Nanobody substitutions against an HPt domain

The nanobody covered a mostly helical face of an HPt domain-containing protein from Pseudomonadota, where acidic side chains bordered a hydrophobic patch and a short loop. All structures and binding effects described here were computed, and none is an experimental observation.

Target: MIDWKRVEELRTEIGSDGFAEVADMFLEEAEVAVLALTNATRADEVEAQLHSLKGSALNLGLTDLAGICQAGERLAAAGSSIDPTGIATIYQASRARLLAGIATGSAA

Starting nanobody: QVQLVESGGGLVRTGGSLRLSCAASGSINRFSIYKWYRQAPGLQREWIATIFPRRTATYASSVEGRFTGSRENEETVYLYLNNLEPEDTAVYYCEVVDLRPRESYWGQGTQVTVSS

Backbone model:
Amino acid sequence: MIDWKRVEELRTEIGSDGFAEVADMFLEEAEVAVLALTNATRADEVEAQLHSLKGSALNLGLTDLAGICQAGERLAAAGSSIDPTGIATIYQASRARLLAGIATGSAA
Amino acid sequence: QVQLVESGGGLVRTGGSLRLSCAASGSINRFSIYKWYRQAPGLQREWIATIFPRRTATYASSVEGRFTGSRENEETVYLYLNNLEPEDTAVYYCEVVDLRPRESYWGQGTQVTVSS
């Protein structure tokens, strides 16, 4: 699920001409966080990466990704293990859907 | 916590050129977007250029082709003003828009005066 109202708010705030560039930068940050999450071994490191990924997801309106990151943050804070592969799968699906929407101009 | 300082303004003849600088002090992240505005006496502030994090720049139609924005790094941007006309006389302002968190900061402005 993508919050297209949030996507439109971001596009309006930064200017439509540069929106795709800024969206790509948030996606790059998210991808770095996903990779770091798959390599993380300490709970504080896992929690930090999930917090960062949640922030990027919220900026881009990626509500499914933000939700799983928030749940993972709670698990990491409680000392429980998380599933980095599941989060990566949701990230890739969210990225594909966002980019398809930007390419067609269907931000609504 | 973030301070912006514009510089490079001055008096120049019609057809002349200037380079304006906008320098940020404090923490600026790689998502920051810089915008240039100007305000002529008695008029509202006018957007004139946006410089995106990957150095793409966009311009208002009134300055396109004459003004060029560039970004040296996350803390420093320039605005090159070419073929200046008396109508370009204004105080020029820099804004940085941070997207994480979403905040904006403004400089004090630098005066550009174009004499005929």

Numbering is sequential along each chain, with no antibody scheme. Substitutions always refer to the binder, and each candidate was compared with the parent sequence, the best design up to that point.

I33→L/T58→N/L99→P was predicted to impair binding. In the parent sequence, I33 in CDR1 touched target I14, T58 in CDR2 touched target D17, and L99 in CDR3 lay against target L10, I14 and F26. The candidate could not be placed reliably, leaving the cause unclear.

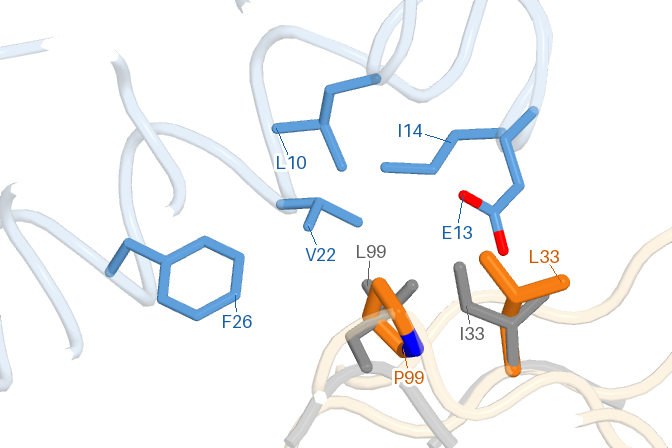
L99→P and I33→L near target L10, I14 and F26, with old side chains gray, new ones orange and target residues blue. Only one of the repeated predictions is pictured each time, with dashes for its possible hydrogen bonds; the text counts only contacts that most of the models share.

With F52→V/R55→K/V97→P, the nanobody was less likely to bind, by the model. F52 had covered target I14 and G18, while R55 and V97 only grazed the target. No dependable pose emerged, though a smaller side chain at 52 or a proline-constrained backbone may have mattered.

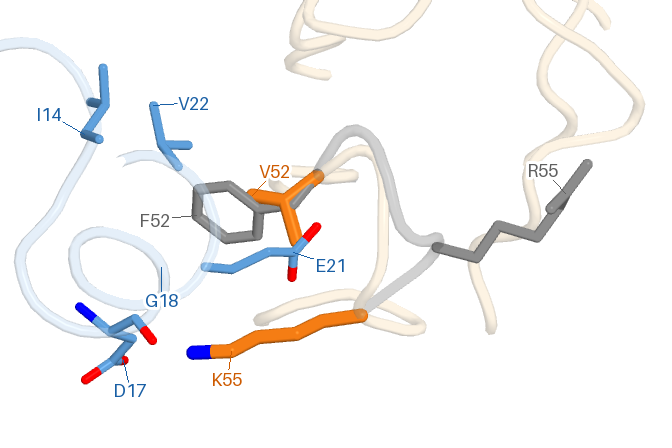
F52→V and R55→K, overlaid on the parent pose, near target I14, G18 and E21.

K35→E/F52→H/T58→N also lowered predicted binding. K35 had hydrogen-bonded to the backbone of target E13, which glutamate would be unlikely to do, and the added negative charge may have suited this acidic face poorly. The pose was too uncertain to check.

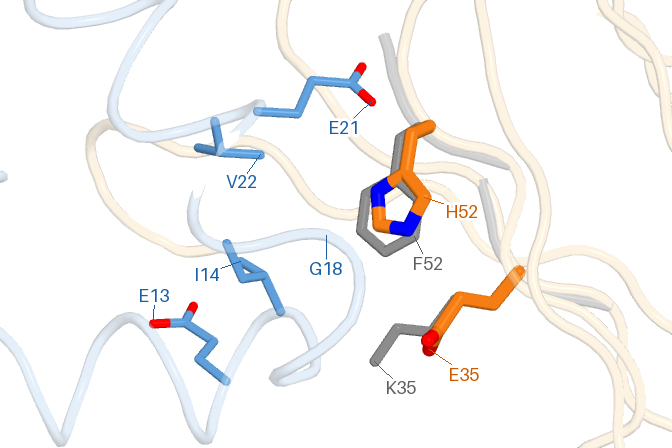
F52→H and K35→E, overlaid on the parent pose, near target E13, I14 and G18.

Y34→F/F52→S/T58→S left predicted binding about the same and was not kept. Binder S52 traded packing on target I14 and G18 for a hydrogen bond to E21, S58 still touched target D17, and position 34 made no steady contact. Binder R102 lost its hydrogen bond to target N59. An aromatic ring at 52 appeared dispensable.

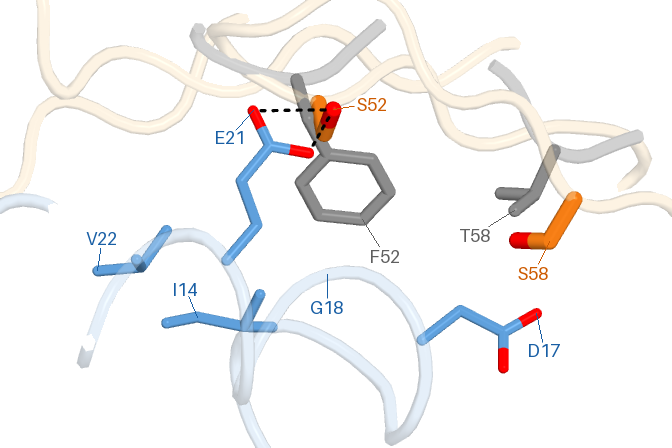
F52→S and T58→S near target I14, D17, G18 and E21.

T58→N/L99→P was predicted to impair binding and gave no trustworthy pose. Restoring I33 therefore did not rescue the first candidate, although the two remaining substitutions could not be separated.

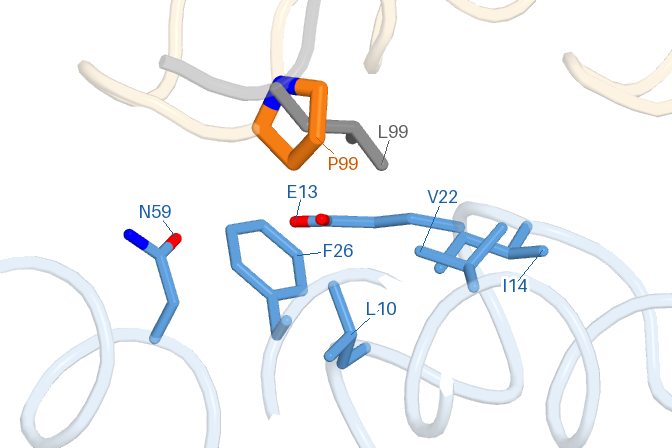
L99→P near target L10, I14, V22 and F26.

R55→Y/R100→L made binding less likely, by the model. R100 in CDR3 had packed against target F26, formed a salt bridge with E29, and hydrogen-bonded to target S56 and the backbone of target S52. Leucine cannot make those polar contacts, a plausible explanation, but no reliable pose was available.

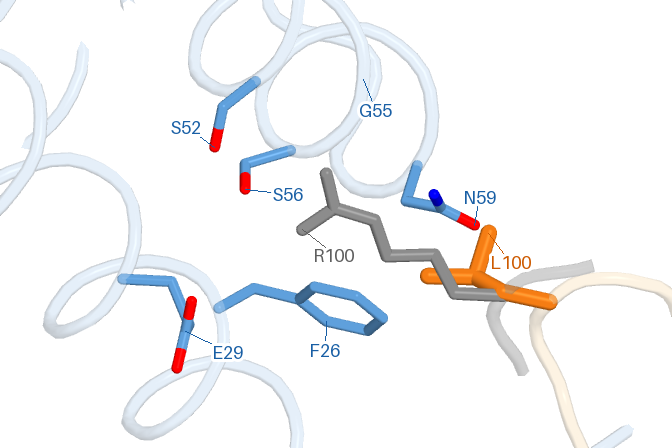
R100→L near target F26, E29, S52 and S56.

For F31→Y/K35→I/R102→I, the prediction was weaker binding. F31 had rested on target M25, F26 and E29, and R102 had paired with target E13. The placement was uncertain, but removing two positive charges opposite an acidic surface may have contributed.

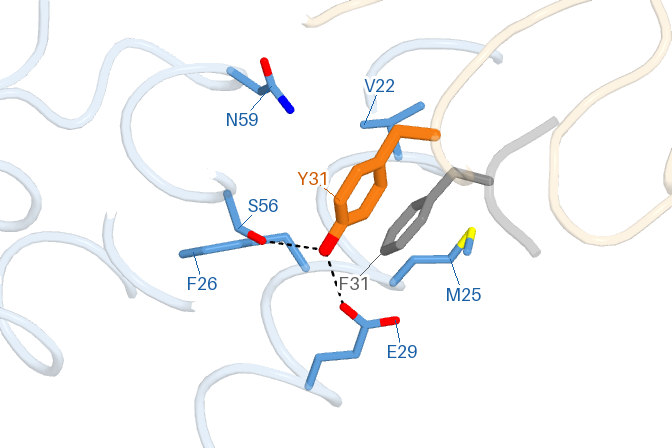
F31→Y near target M25, F26 and E29.

I33→L/F52→L/L99→P was predicted to improve binding and became the parent sequence. L33 still touched target I14, L52 lay against G18 and E21, and P99 exchanged target L10 for V22 while keeping I14 and F26. Binder R30 and R54 gained salt bridges to target E29 and D24, respectively, while binder T56 and R100 lost hydrogen bonds. This differed from the first candidate only at 52 and 58, suggesting that the fit of L33 and P99 depended on CDR2.

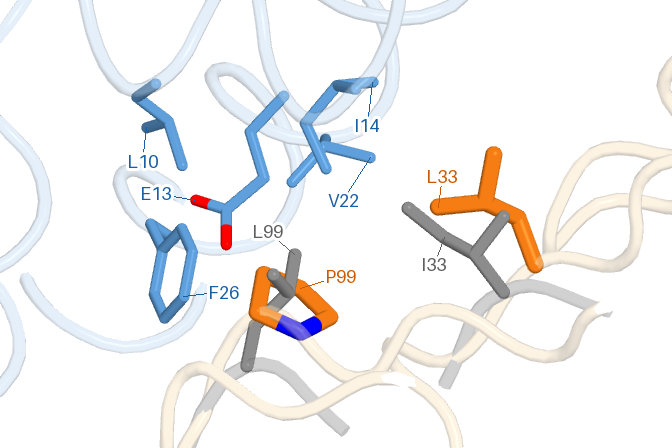
L99→P and I33→L near target L10, I14, V22 and F26.

With L33→A/P101→R, binding was more likely, by the model, and both were carried forward. Alanine scarcely reached target I14, but binder K35 now packed there. The P99 backbone gained a hydrogen bond to target R6, and binder R102 traded its E13 salt bridge for a bond to the backbone of target L58. R101, like the proline before it, made no steady contact, so any benefit from it was probably indirect, through charge or loop shape.

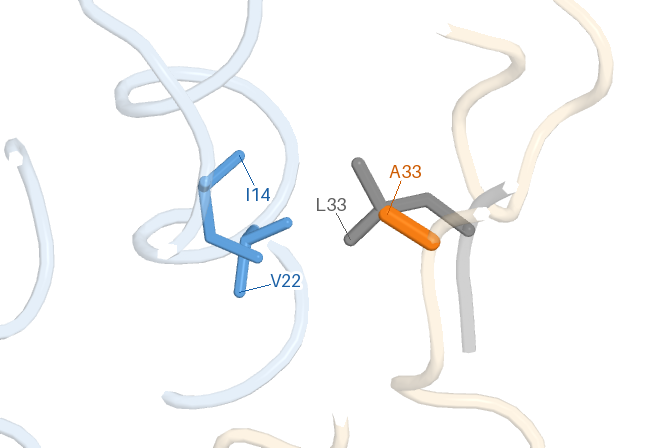
L33→A near target I14 and V22.

A33→L/R55→G/T58→N improved predicted binding again, giving a new parent sequence. L33 restored packing on target I14, and binder K35 moved its hydrogen bond from the backbone of target E13 to that of I14. Binder G55 had no steady contact and N58 only brushed target D17, but binder T50 now packed against D17 and hydrogen-bonded to it. A closer fit around the target loop may have outweighed the lost contact between binder R54 and target M25.

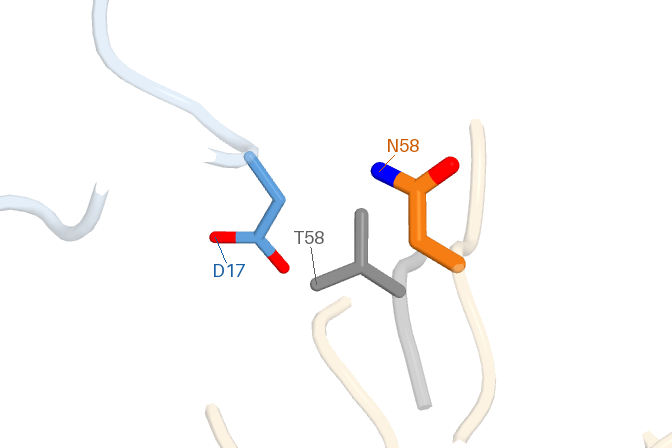
T58→N beside target D17.

L33→V/P99→L was predicted to impair binding. The shorter valine lost target I14, while L99 touched the same residues as proline had. Binder K35 returned to target E13 and gained a salt bridge, but binder T50 lost target D17, suggesting a less favorable seating on the loop.

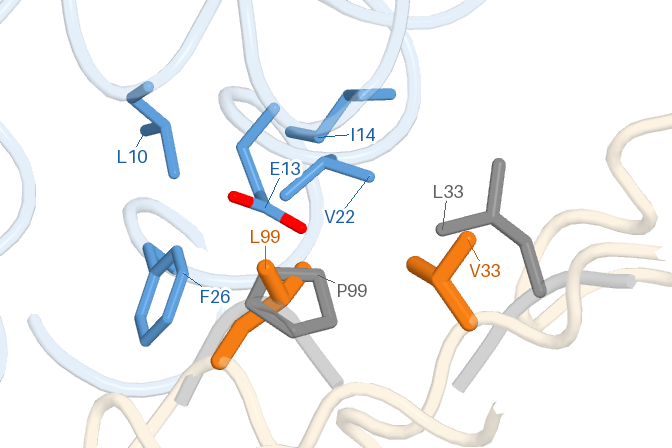
P99→L and L33→V near target I14, V22 and F26.

F31→Y/N58→D/R100→K made the nanobody far less likely to bind, by the model. Y31 added hydrogen bonds to target E29 and the M25 backbone, and K100 kept the salt bridge to E29. However, D58 put a negative charge beside target D17, which binder T50 no longer held. Repulsion plausibly contributed.

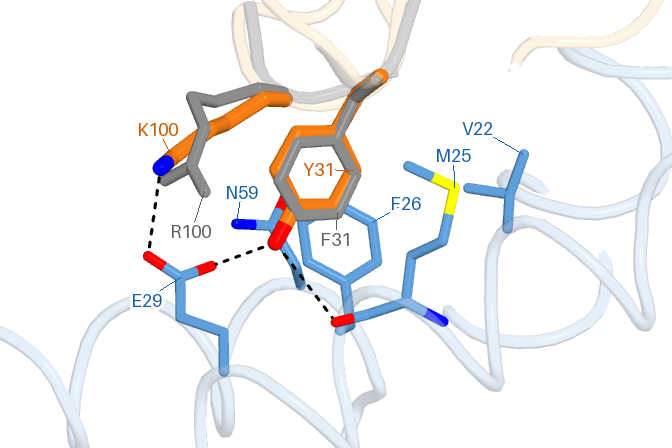
F31→Y and R100→K near target M25, F26 and E29.

Predicted binding fell with F31→I/P99→L/R100→E. I31 and L99 kept their predecessors' packing partners, but E100 replaced the salt bridge to target E29 with a likely repulsion. Binder T50 again lost target D17.

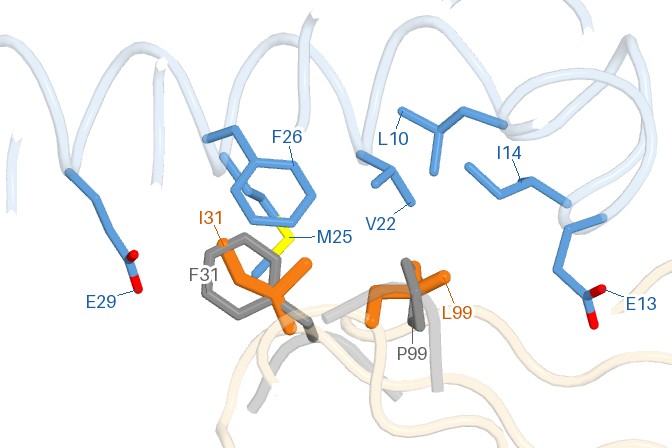
P99→L and F31→I near target I14, M25, F26 and E29.

F31→Y/L52→W/R54→L was predicted to impair binding severely. The nanobody took a different pose, with Y31 on target I14 and G18, W52 on target V22, S56 and N59, and L54 on target E9, L10 and E13. Losing the salt bridges from R54 to target D24 and E28, or adding bulk at 52, may have displaced it.

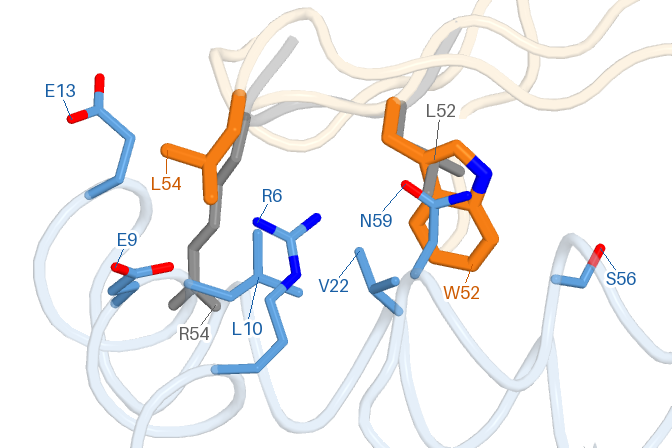
R54→L and L52→W, with the parent binder overlaid on the candidate's pose, near target E9, L10, E13 and V22.

With F31→L/L33→F/N58→R, binding was much less likely, by the model. L31 lost target E29, F33 reached target V22 as well as I14, and R58 touched target D17 without forming a salt bridge. Binder R30 gained salt bridges, but T50 lost target D17 and R102 lost its pairing with target E9. The larger side chains may have shifted the fit.

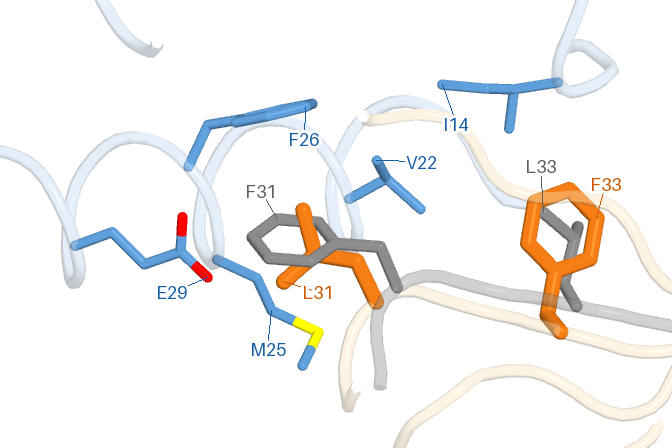
F31→L and L33→F near target I14, V22, M25 and F26.

P53→K/P99→I/R100→L sharply reduced predicted binding. It removed two prolines that had packed on the target's hydrophobic patch, P53 against V22 and M25, along with the charge facing target E29. No credible pose remained to apportion the loss.

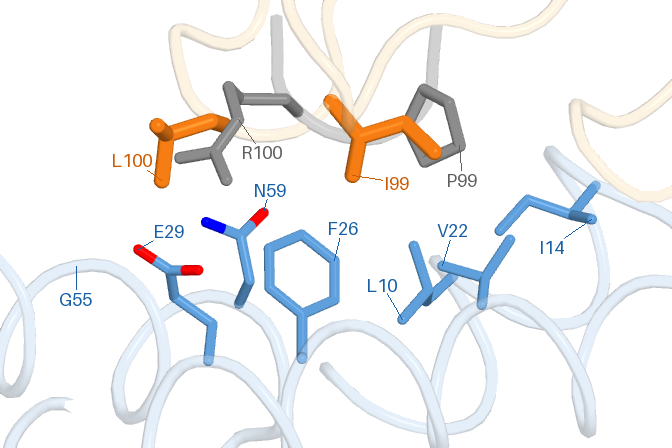
P99→I and R100→L near target I14, V22, F26 and E29.

P53→A/N58→A/R100→K was also predicted to impair binding greatly. A53 kept target M25 and gained a backbone hydrogen bond to E21 but lost V22. K100 retained the salt bridge to target E29, and A58 touched D17 while binder T50 lost it. These modest changes did not fully explain so large a drop.

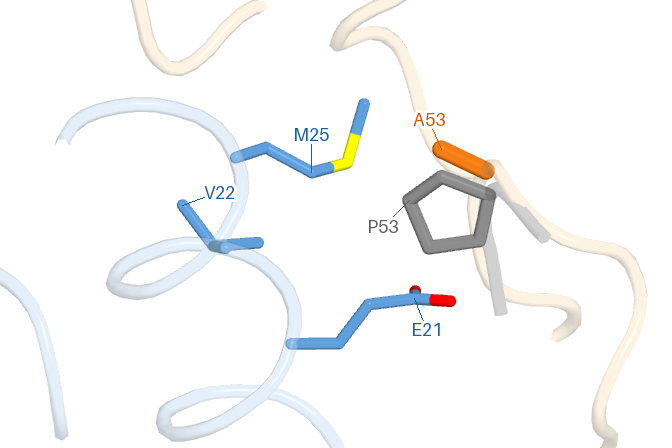
P53→A near target E21, V22 and M25.

The best design carried I33→L/F52→L/R55→G/T58→N/L99→P/P101→R. It was predicted to bind far better than the starting nanobody, with a confidently modelled interface.

Best design: QVQLVESGGGLVRTGGSLRLSCAASGSINRFSLYKWYRQAPGLQREWIATILPRGTANYASSVEGRFTGSRENEETVYLYLNNLEPEDTAVYYCEVVDPRRRESYWGQGTQVTVSS

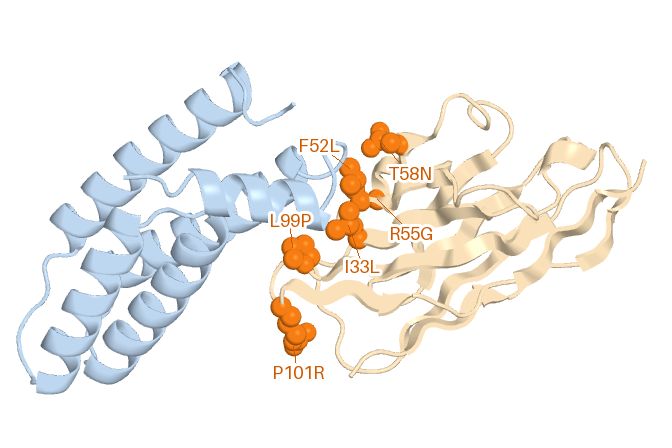
The final complex, with the target pale blue, the binder pale orange and side chains that differ from the start as orange spheres.

The predictions favored hydrophobic side chains of well-matched size over the target's patch: binder F31 on M25 and F26, L33 on I14, P53 on V22 and M25, and P99 on I14, V22 and F26. At the target loop they favored binder L52 against G18, K35 bonded to the I14 backbone, and the T50 hydroxyl bonded to D17, a contact repeatedly lost in poorer candidates. Around the acidic rim they favored arginine, with binder R54 pairing with target D24 and E28, R100 with E29, and R102 with E9 and E13.

The predictions argued against acidic residues at binder positions 35, 58 and 100, against aromatic bulk at 33 or tryptophan at 52, and against replacing F31, P53 or those arginines, even with lysine at 100. Every substitution was tested in combination, so these preferences remain inferences, and L33, N58 and P99 appeared in both an unfavorable candidate and the best design.